# Substitutions in an antibody Fv against a GIY-YIG domain protein

The target is a GIY-YIG domain-containing protein from the FCB group of bacteria, possibly a single domain of a longer chain. The site is a stretch of beta strand with neighbouring helices and loops.

Target sequence: MPFWVYILKSRTEDRYYIGSTQNLKKRLEEHNSKKKRWTSRFQPWEIMYSEAFSNRGEAVKRERMLKSKEGIKEKLQIIEKSNQVEHP

Starting Fv: VH: EVQLVESGGGLVQPGGSLRLSCAASGFTIGSYYMSWVRQAPGKGPEWVANIWAGSGSTHYVDSVKGRFTISRDNAKNSLYLQMNSLRAEDTAVYYCARGMIGPHALEYWGQGTLVTVSS VL: DIQMTQSPSSLSASVGDRVTVTCRASEFVANLLNWYQQKPGKAPKVLIYAARNLQSGVPSRFSGSGSGTDFTLTISSLQPEDFATYYCQQSFDGTSTFGQGTKLEIK

The predicted pose of the binder on its target:
Amino acid sequence: MPFWVYILKSRTEDRYYIGSTQNLKKRLEEHNSKKKRWTSRFQPWEIMYSEAFSNRGEAVKRERMLKSKEGIKEKLQIIEKSNQVEHP
Amino acid sequence: EVQLVESGGGLVQPGGSLRLSCAASGFTIGSYYMSWVRQAPGKGPEWVANIWAGSGSTHYVDSVKGRFTISRDNAKNSLYLQMNSLRAEDTAVYYCARGMIGPHALEYWGQGTLVTVSS
Amino acid sequence: DIQMTQSPSSLSASVGDRVTVTCRASEFVANLLNWYQQKPGKAPKVLIYAARNLQSGVPSRFSGSGSGTDFTLTISSLQPEDFATYYCQQSFDGTSTFGQGTKLEIK
Repeated sequence: MPFWVYILKSRTEDRYYIGSTQNLKKRLEEHNSKKKRWTSRFQPWEIMYSEAFSNRGEAVKRERMLKSKEGIKEKLQIIEKSNQVEHP
Repeated sequence: EVQLVESGGGLVQPGGSLRLSCAASGFTIGSYYMSWVRQAPGKGPEWVANIWAGSGSTHYVDSVKGRFTISRDNAKNSLYLQMNSLRAEDTAVYYCARGMIGPHALEYWGQGTLVTVSS
Repeated sequence: DIQMTQSPSSLSASVGDRVTVTCRASEFVANLLNWYQQKPGKAPKVLIYAARNLQSGVPSRFSGSGSGTDFTLTISSLQPEDFATYYCQQSFDGTSTFGQGTKLEIK
């Protein structure tokens, strides 16, 4: 079973969420559930990016890098390329 | 310009081996989801194997597990498929394909290389 | 393994017709369903990625919809160059399985 790093895109606003999980279906369902959390303000969420890893440590490290100051340029490049749309 | 050029196909007897190569240009192969997809005559495409970007994790369709190995060589910017214990049902055109970042839809394909497994 | 079932297997239509093709996944694939067109002697070409997003250079008469397990490709007004075979493909679980195809022929 792979470990996943993922980026979600809100269908209602220009909002993105980065996480990691062993179960993409379950995690997506949690973000789109009625349970109140920060991400429920921007439902529904869709998967815009995913990356498979063979171990949890590497997935968590990748997630942390994409959330970090050092990783912001790469995160933005992934978002741009995943949309294949020119950002105004 | 993105290009993918497959090579290494040919006629081989059942039980034999072949190594397919895919030379990539216009991008760094290690930065993309890469896949081998085959298409038997008169049939639709069948995904065979993939290798994920950075992580290098690999996955295979059940029918080739233990017989085929996907790999890449970042220095040569090339993707490979080692095919062992070939069977008649492995006969197909084999494509190398690059997935788009994000959904990993296969946006660039080579022209394919024919593998024929026959007595 | 996730299986992708397309309907219909083949379809005859005239230039100008509105055509729909469906794809059903055996398991949840979220929005990670892609549509391809293939003409004889050519590799498949992506039309729609992630259920509804039009690939660059693909005419706007092509559209996609659906989520979860049920997906539709629509061609709003068929053109002569649209007669081809169409495939769906899930990219959700890392196995990239394709449907069996829908052949679109001229009536």

All structures here are predicted, and every outcome is computed from them rather than measured. HC and LC mark the binder's heavy and light chains, each numbered sequentially.

In the starting model, HC S55, HC S57, HC H104 and LC N31 hydrogen-bond to the target backbone between I47 and S54, with aromatic and aliphatic side chains packed around them.

## Variant 1: G to M at HC 54, G to K at HC 102, R to M at LC 52

HC G54 grazes target E51, and HC G102 lies lightly against target M48, Y49, S50 and S82. LC R52 forms a salt bridge with target E46, close to the like charge of R11.

The variant comes out far behind the starting design in the prediction, with no reliable pose. Crowding at HC 102 or loss of the salt bridge could be responsible, but their effects cannot be separated.

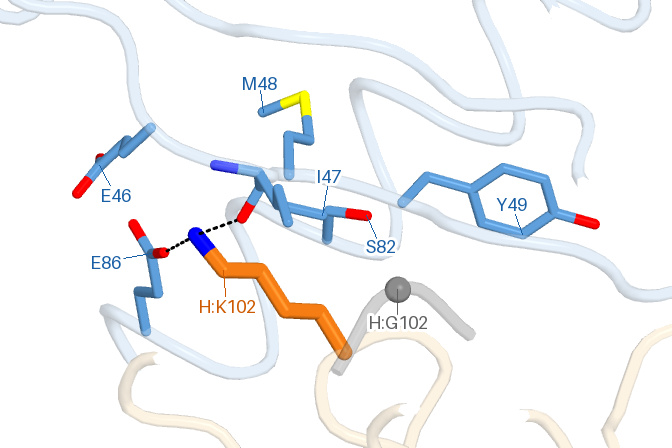
G to K at HC 102, with the old residue gray, the new one orange, and target residues including M48, Y49 and S82 blue. Only one of the repeated predictions is pictured each time, with dashes for its possible hydrogen bonds; the text follows the consensus of the predictions, so the two can differ.

## Variant 2: G to N at HC 54

Only the glycine skimming target E51 changes here. The prediction puts this variant ahead, making it the incumbent, the design that subsequent substitutions build on.

HC N54 hydrogen-bonds to target E51, while HC S57 loses its bond to the target S54 backbone. An amide is a good donor for a carboxylate, which probably makes the trade worthwhile.

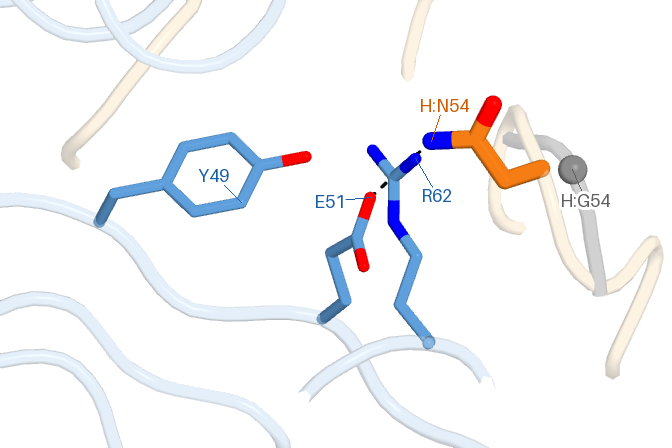
G to N at HC 54, beside target Y49, E51 and R62.

## Variant 3: G to D at HC 102

Aspartate replaces the glycine that brushes target M48, Y49, S50 and S82. The result falls far behind the incumbent.

HC D102 packs against target M48 and Y49, and HC N54 and I101 also gain packing. The likely cost is burying a charge against largely nonpolar side chains, or losing glycine's backbone freedom.

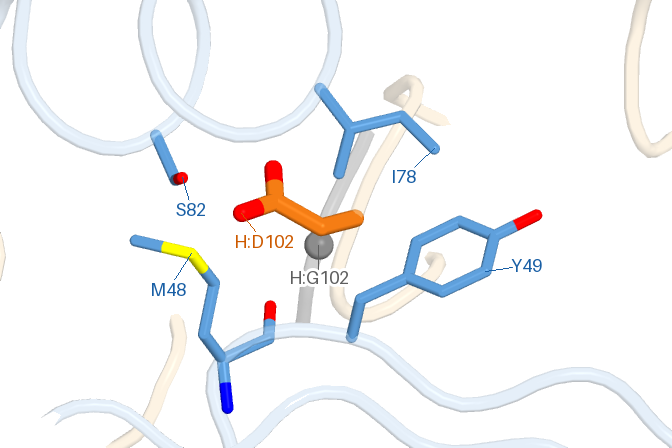
G to D at HC 102, among target M48, Y49, I78 and S82.

## Variant 4: A to P at HC 53, S to T at LC 91

Neither original residue keeps a steady contact with the target. Together the substitutions come out ahead in the prediction, and both carry forward.

HC P53 just reaches target Y49 and E51, while LC T91 makes no consistent contact. HC I101 gains packing with target I78, and HC H104 with target Y49. Better loop positioning is plausible, though either substitution could account for it.

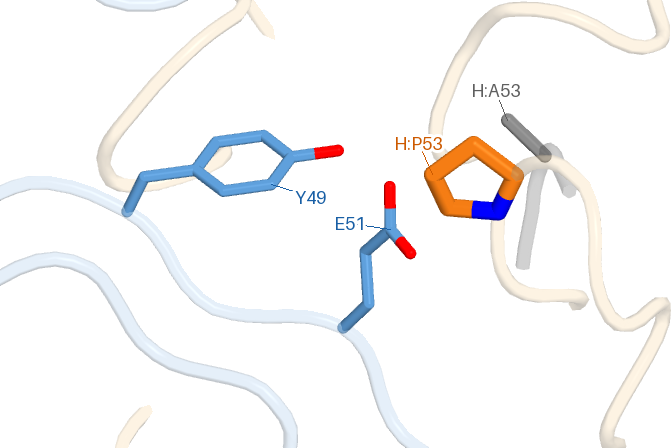
A to P at HC 53, near target Y49 and E51.

## Variant 5: W to K at HC 52, I to L at HC 101, H to F at HC 104

HC W52 rests on target W4, E51 and A52, and HC I101 on target Y49, I78 and K81. HC H104 contacts target Y49 and hydrogen-bonds to the S50 backbone.

This combination trails by a wide margin. HC L101 keeps the same partners, but HC K52 and F104 hardly engage. The pose shifts, and HC N54 and S55 lose their hydrogen bonds. Removing the indole and the histidine's bond seems more damaging than the leucine swap.

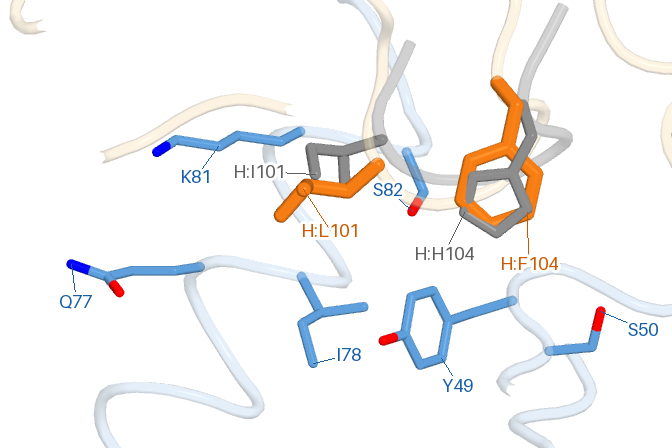
I to L at HC 101 and H to F at HC 104, with target Y49, S50, I78 and K81.

## Variant 6: G to I at HC 102

The glycine lying loosely against target M48, Y49, S50 and S82 now becomes a branched hydrophobe. In the prediction, it lands far behind.

HC I102 packs against target M48, Y49 and S82, but the packing that HC I101 and H104 gain in variant 4 disappears. Since aspartate also loses, the position probably needs glycine's small size or flexibility.

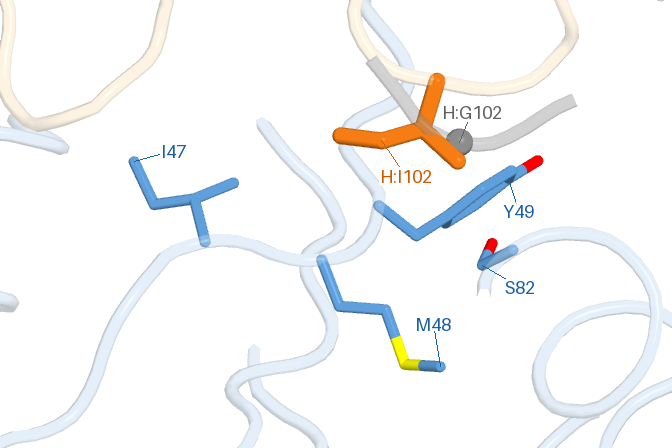
G to I at HC 102, beside target I47, M48, Y49 and S82.

## Variant 7: W to R at HC 52, I to P at HC 101

The tryptophan covers target W4, E51 and A52, while the isoleucine meets target Y49, I78 and K81. Replacing both leaves the variant far behind.

No dependable pose emerges. Two packing patches are presumably disrupted at once, and proline may also distort the loop.

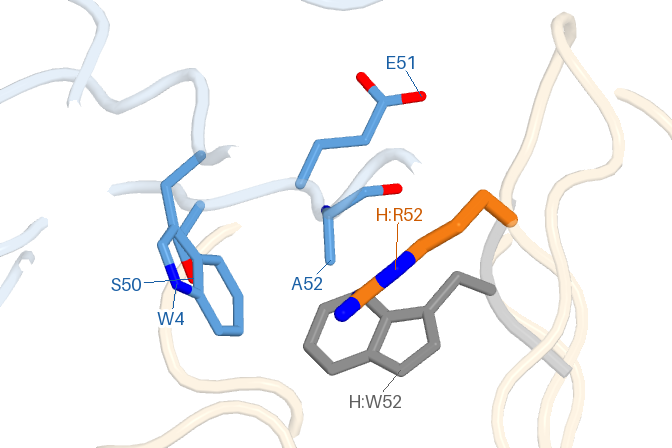
W to R at HC 52, with target W4, S50, E51 and A52.

## Variant 8: S to R at HC 55, G to K at HC 102

HC S55 bonds to the target A52 backbone and touches F53. HC G102 skims target M48 through S50, plus S82.

The incumbent stays far ahead, and the variant cannot be placed with confidence. This fits a lack of room at HC 102, although losing the serine may contribute.

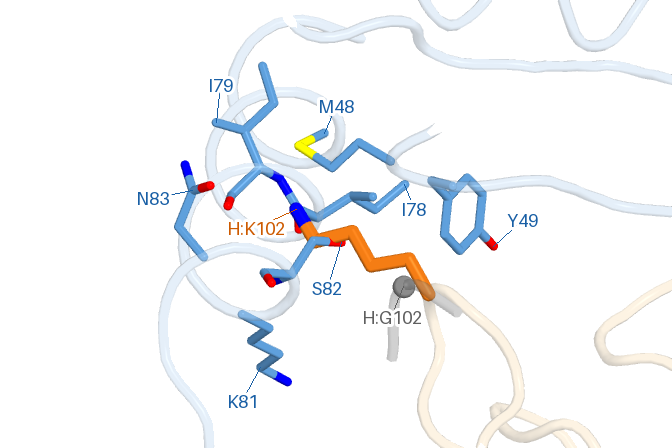
G to K at HC 102, overlaid on the earlier design's pose near target M48, Y49, I78 and S82.

## Variant 9: S to T at HC 57

This serine makes only glancing contact with target A52, F53 and S54. Threonine comes out about level in the prediction and is not kept.

HC T57 bonds to the backbones of target A52 and S54 and packs against F53, while LC Q55 and S56 gain bonds to target Q84. These added contacts do not explain the tie.

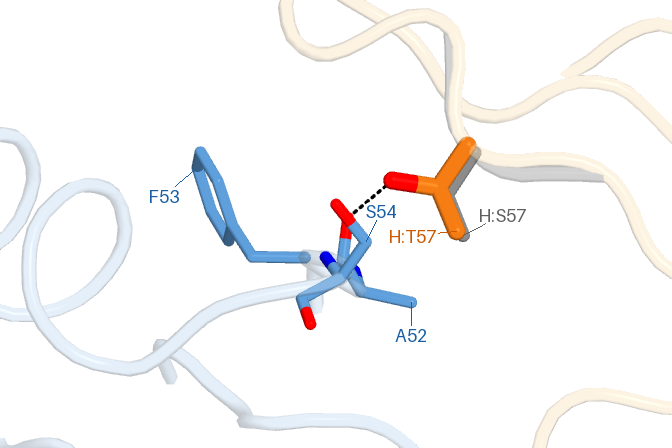
S to T at HC 57, alongside target A52, F53 and S54.

## Variant 10: N to W at LC 31, D to N at LC 93

LC N31 sits against target E46 and bonds to the I47 backbone, whereas LC D93 scarcely reaches target P2 and W4. The pair finishes far behind, without a trustworthy pose.

Putting a bulky ring in place of a small backbone partner is the likelier cause, but neither substitution is tested alone.

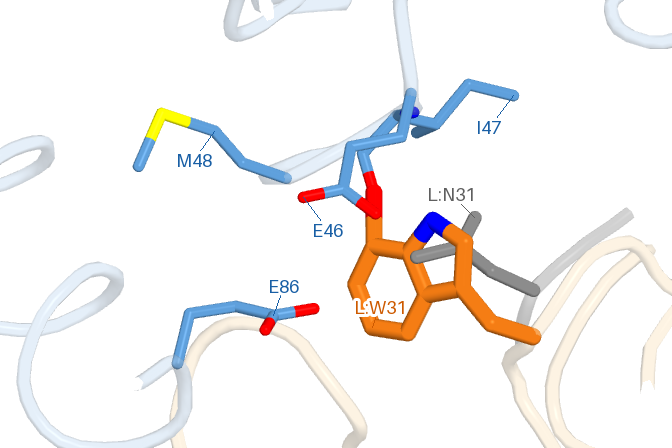
N to W at LC 31, near target E46, I47 and M48.

## Variant 11: S to T at LC 56

LC S56 brushes target V85, near the C terminus. The prediction is essentially a draw, so serine stays.

LC T56 adds a hydrogen bond to target Q84. Such a peripheral bond may offer little over bonding to water.

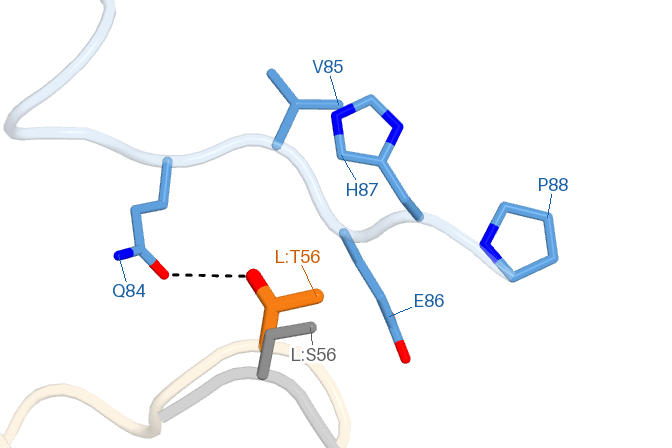
S to T at LC 56, beside target Q84 through P88.

## Variant 12: L to N at LC 32

The leucine makes a hydrophobic contact with target I47. With asparagine there, the design drops far behind.

LC N32 bonds to target S50, but the pose moves and LC N31 loses its hold on target E46 and I47. The leucine's packing apparently helps keep its neighbour in register.

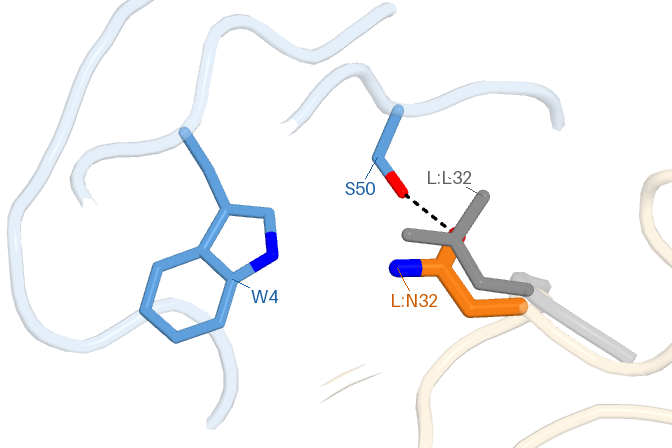
L to N at LC 32 near target W4 and S50, with the old binder overlaid on the new pose.

## Variant 13: F to S at LC 92

LC F92 spans target L24 and K25 on a helix and I47 on the strand. Serine comes out far behind in the prediction.

The binder shifts, LC S92 only grazes target W4, and HC H104 loses its packing with target Y49. The ring probably acts as an anchor that serine is too small and polar to replace.

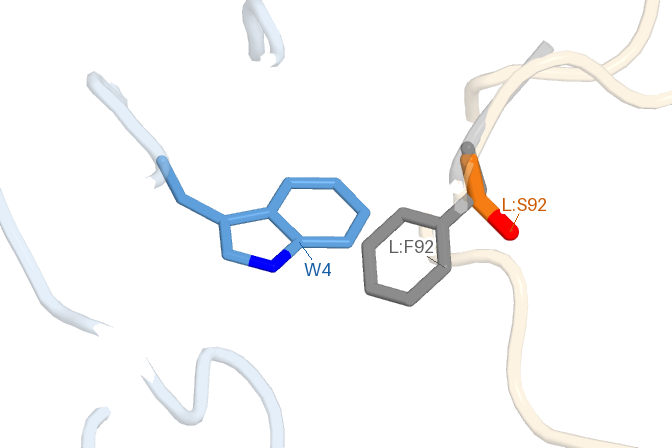
F to S at LC 92 near target W4, with the old binder superimposed on the new pose.

## Variant 14: I to V at HC 101, P to T at HC 103, G to V at LC 94

HC I101 packs against target Y49, I78 and K81. HC P103 lightly touches target M48, as LC G94 does target W4. This variant comes out ahead and becomes the incumbent.

HC V101 retains target I78 and K81, HC T103 settles against target M48, and LC V94 covers target P2 and W4. HC G102 gains a backbone-to-backbone hydrogen bond with target S50, though HC H104 and LC N31 lose some packing. Removing proline may let the loop meet the strand more closely, and LC V94 adds nonpolar surface, but no single substitution can take the credit.

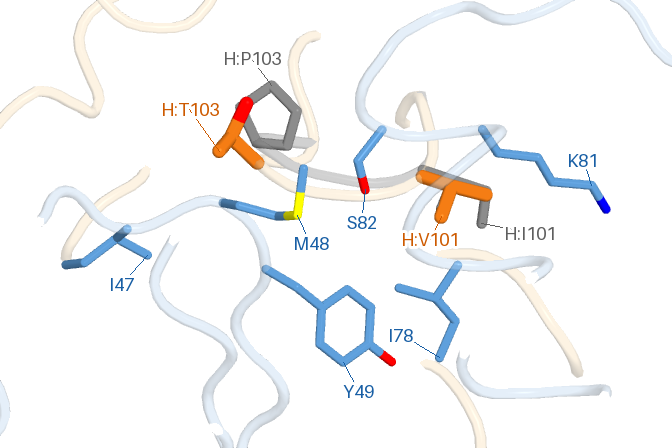
I to V at HC 101 and P to T at HC 103, with target M48, Y49, I78 and K81.

## Variant 15: W to R at HC 52, M to I at HC 100, R to K at LC 52

HC W52 lies on target W4, E51 and A52, and HC M100 has no stable contact. LC R52 pairs with target E46 and packs against R11.

The prediction places this variant far behind, with no convincing pose. Every variant replacing HC W52 loses heavily, which suggests the ring matters, although it is never changed alone.

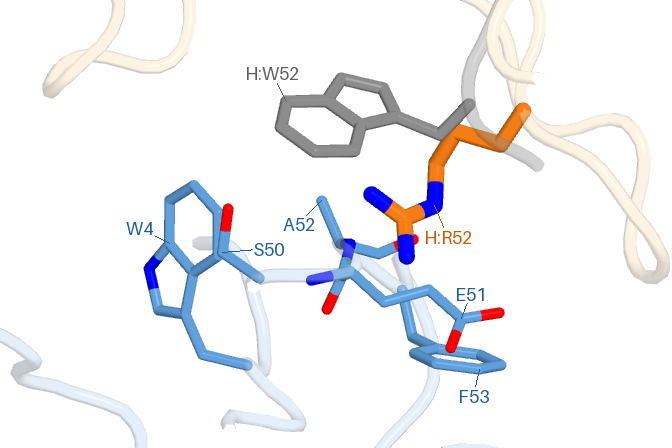
W to R at HC 52, overlaid on the earlier design's pose by target W4, E51 and A52.

## The resulting design and what this target wants

Variant 14 is the best overall, far ahead of the start and with a confidently predicted interface. It carries the new residues HC P53, N54, V101 and T103, plus LC T91 and V94.

Final Fv: VH: EVQLVESGGGLVQPGGSLRLSCAASGFTIGSYYMSWVRQAPGKGPEWVANIWPNSGSTHYVDSVKGRFTISRDNAKNSLYLQMNSLRAEDTAVYYCARGMVGTHALEYWGQGTLVTVSS VL: DIQMTQSPSSLSASVGDRVTVTCRASEFVANLLNWYQQKPGKAPKVLIYAARNLQSGVPSRFSGSGSGTDFTLTISSLQPEDFATYYCQQTFDVTSTFGQGTKLEIK

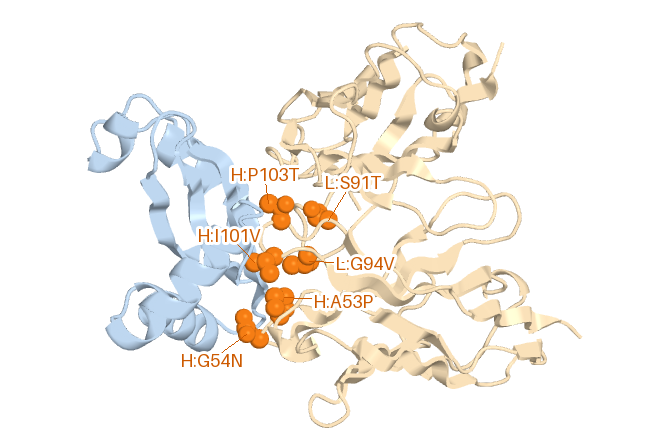
The final complex, with the target pale blue, the binder pale orange, and side chains that differ from the start as orange spheres.

The predictions favor a binder that follows the target's strand with hydrogen bonds to its backbone: LC N31 to I47, HC G102 and H104 to S50, and HC S55 to A52. An amide at HC 54 adds a useful partner for target E51.

Around those bonds, they favor aromatics at HC 52 by target W4 and at LC 92 by target L24 and I47. Aliphatic side chains suit LC 32 against target I47, HC 101 against target I78, and possibly LC 94. The final model also has LC F28 on target K25 and L28, and LC R52 paired with target E46, though neither is tested alone.

For predicted binding, avoid replacing glycine at HC 102 with a bulky or charged residue, putting small polar residues at LC 32 or 92, and probably putting a positive charge at HC 52. Extra hydrogen bonds from HC 57 or LC 56 bring no clear computed gain.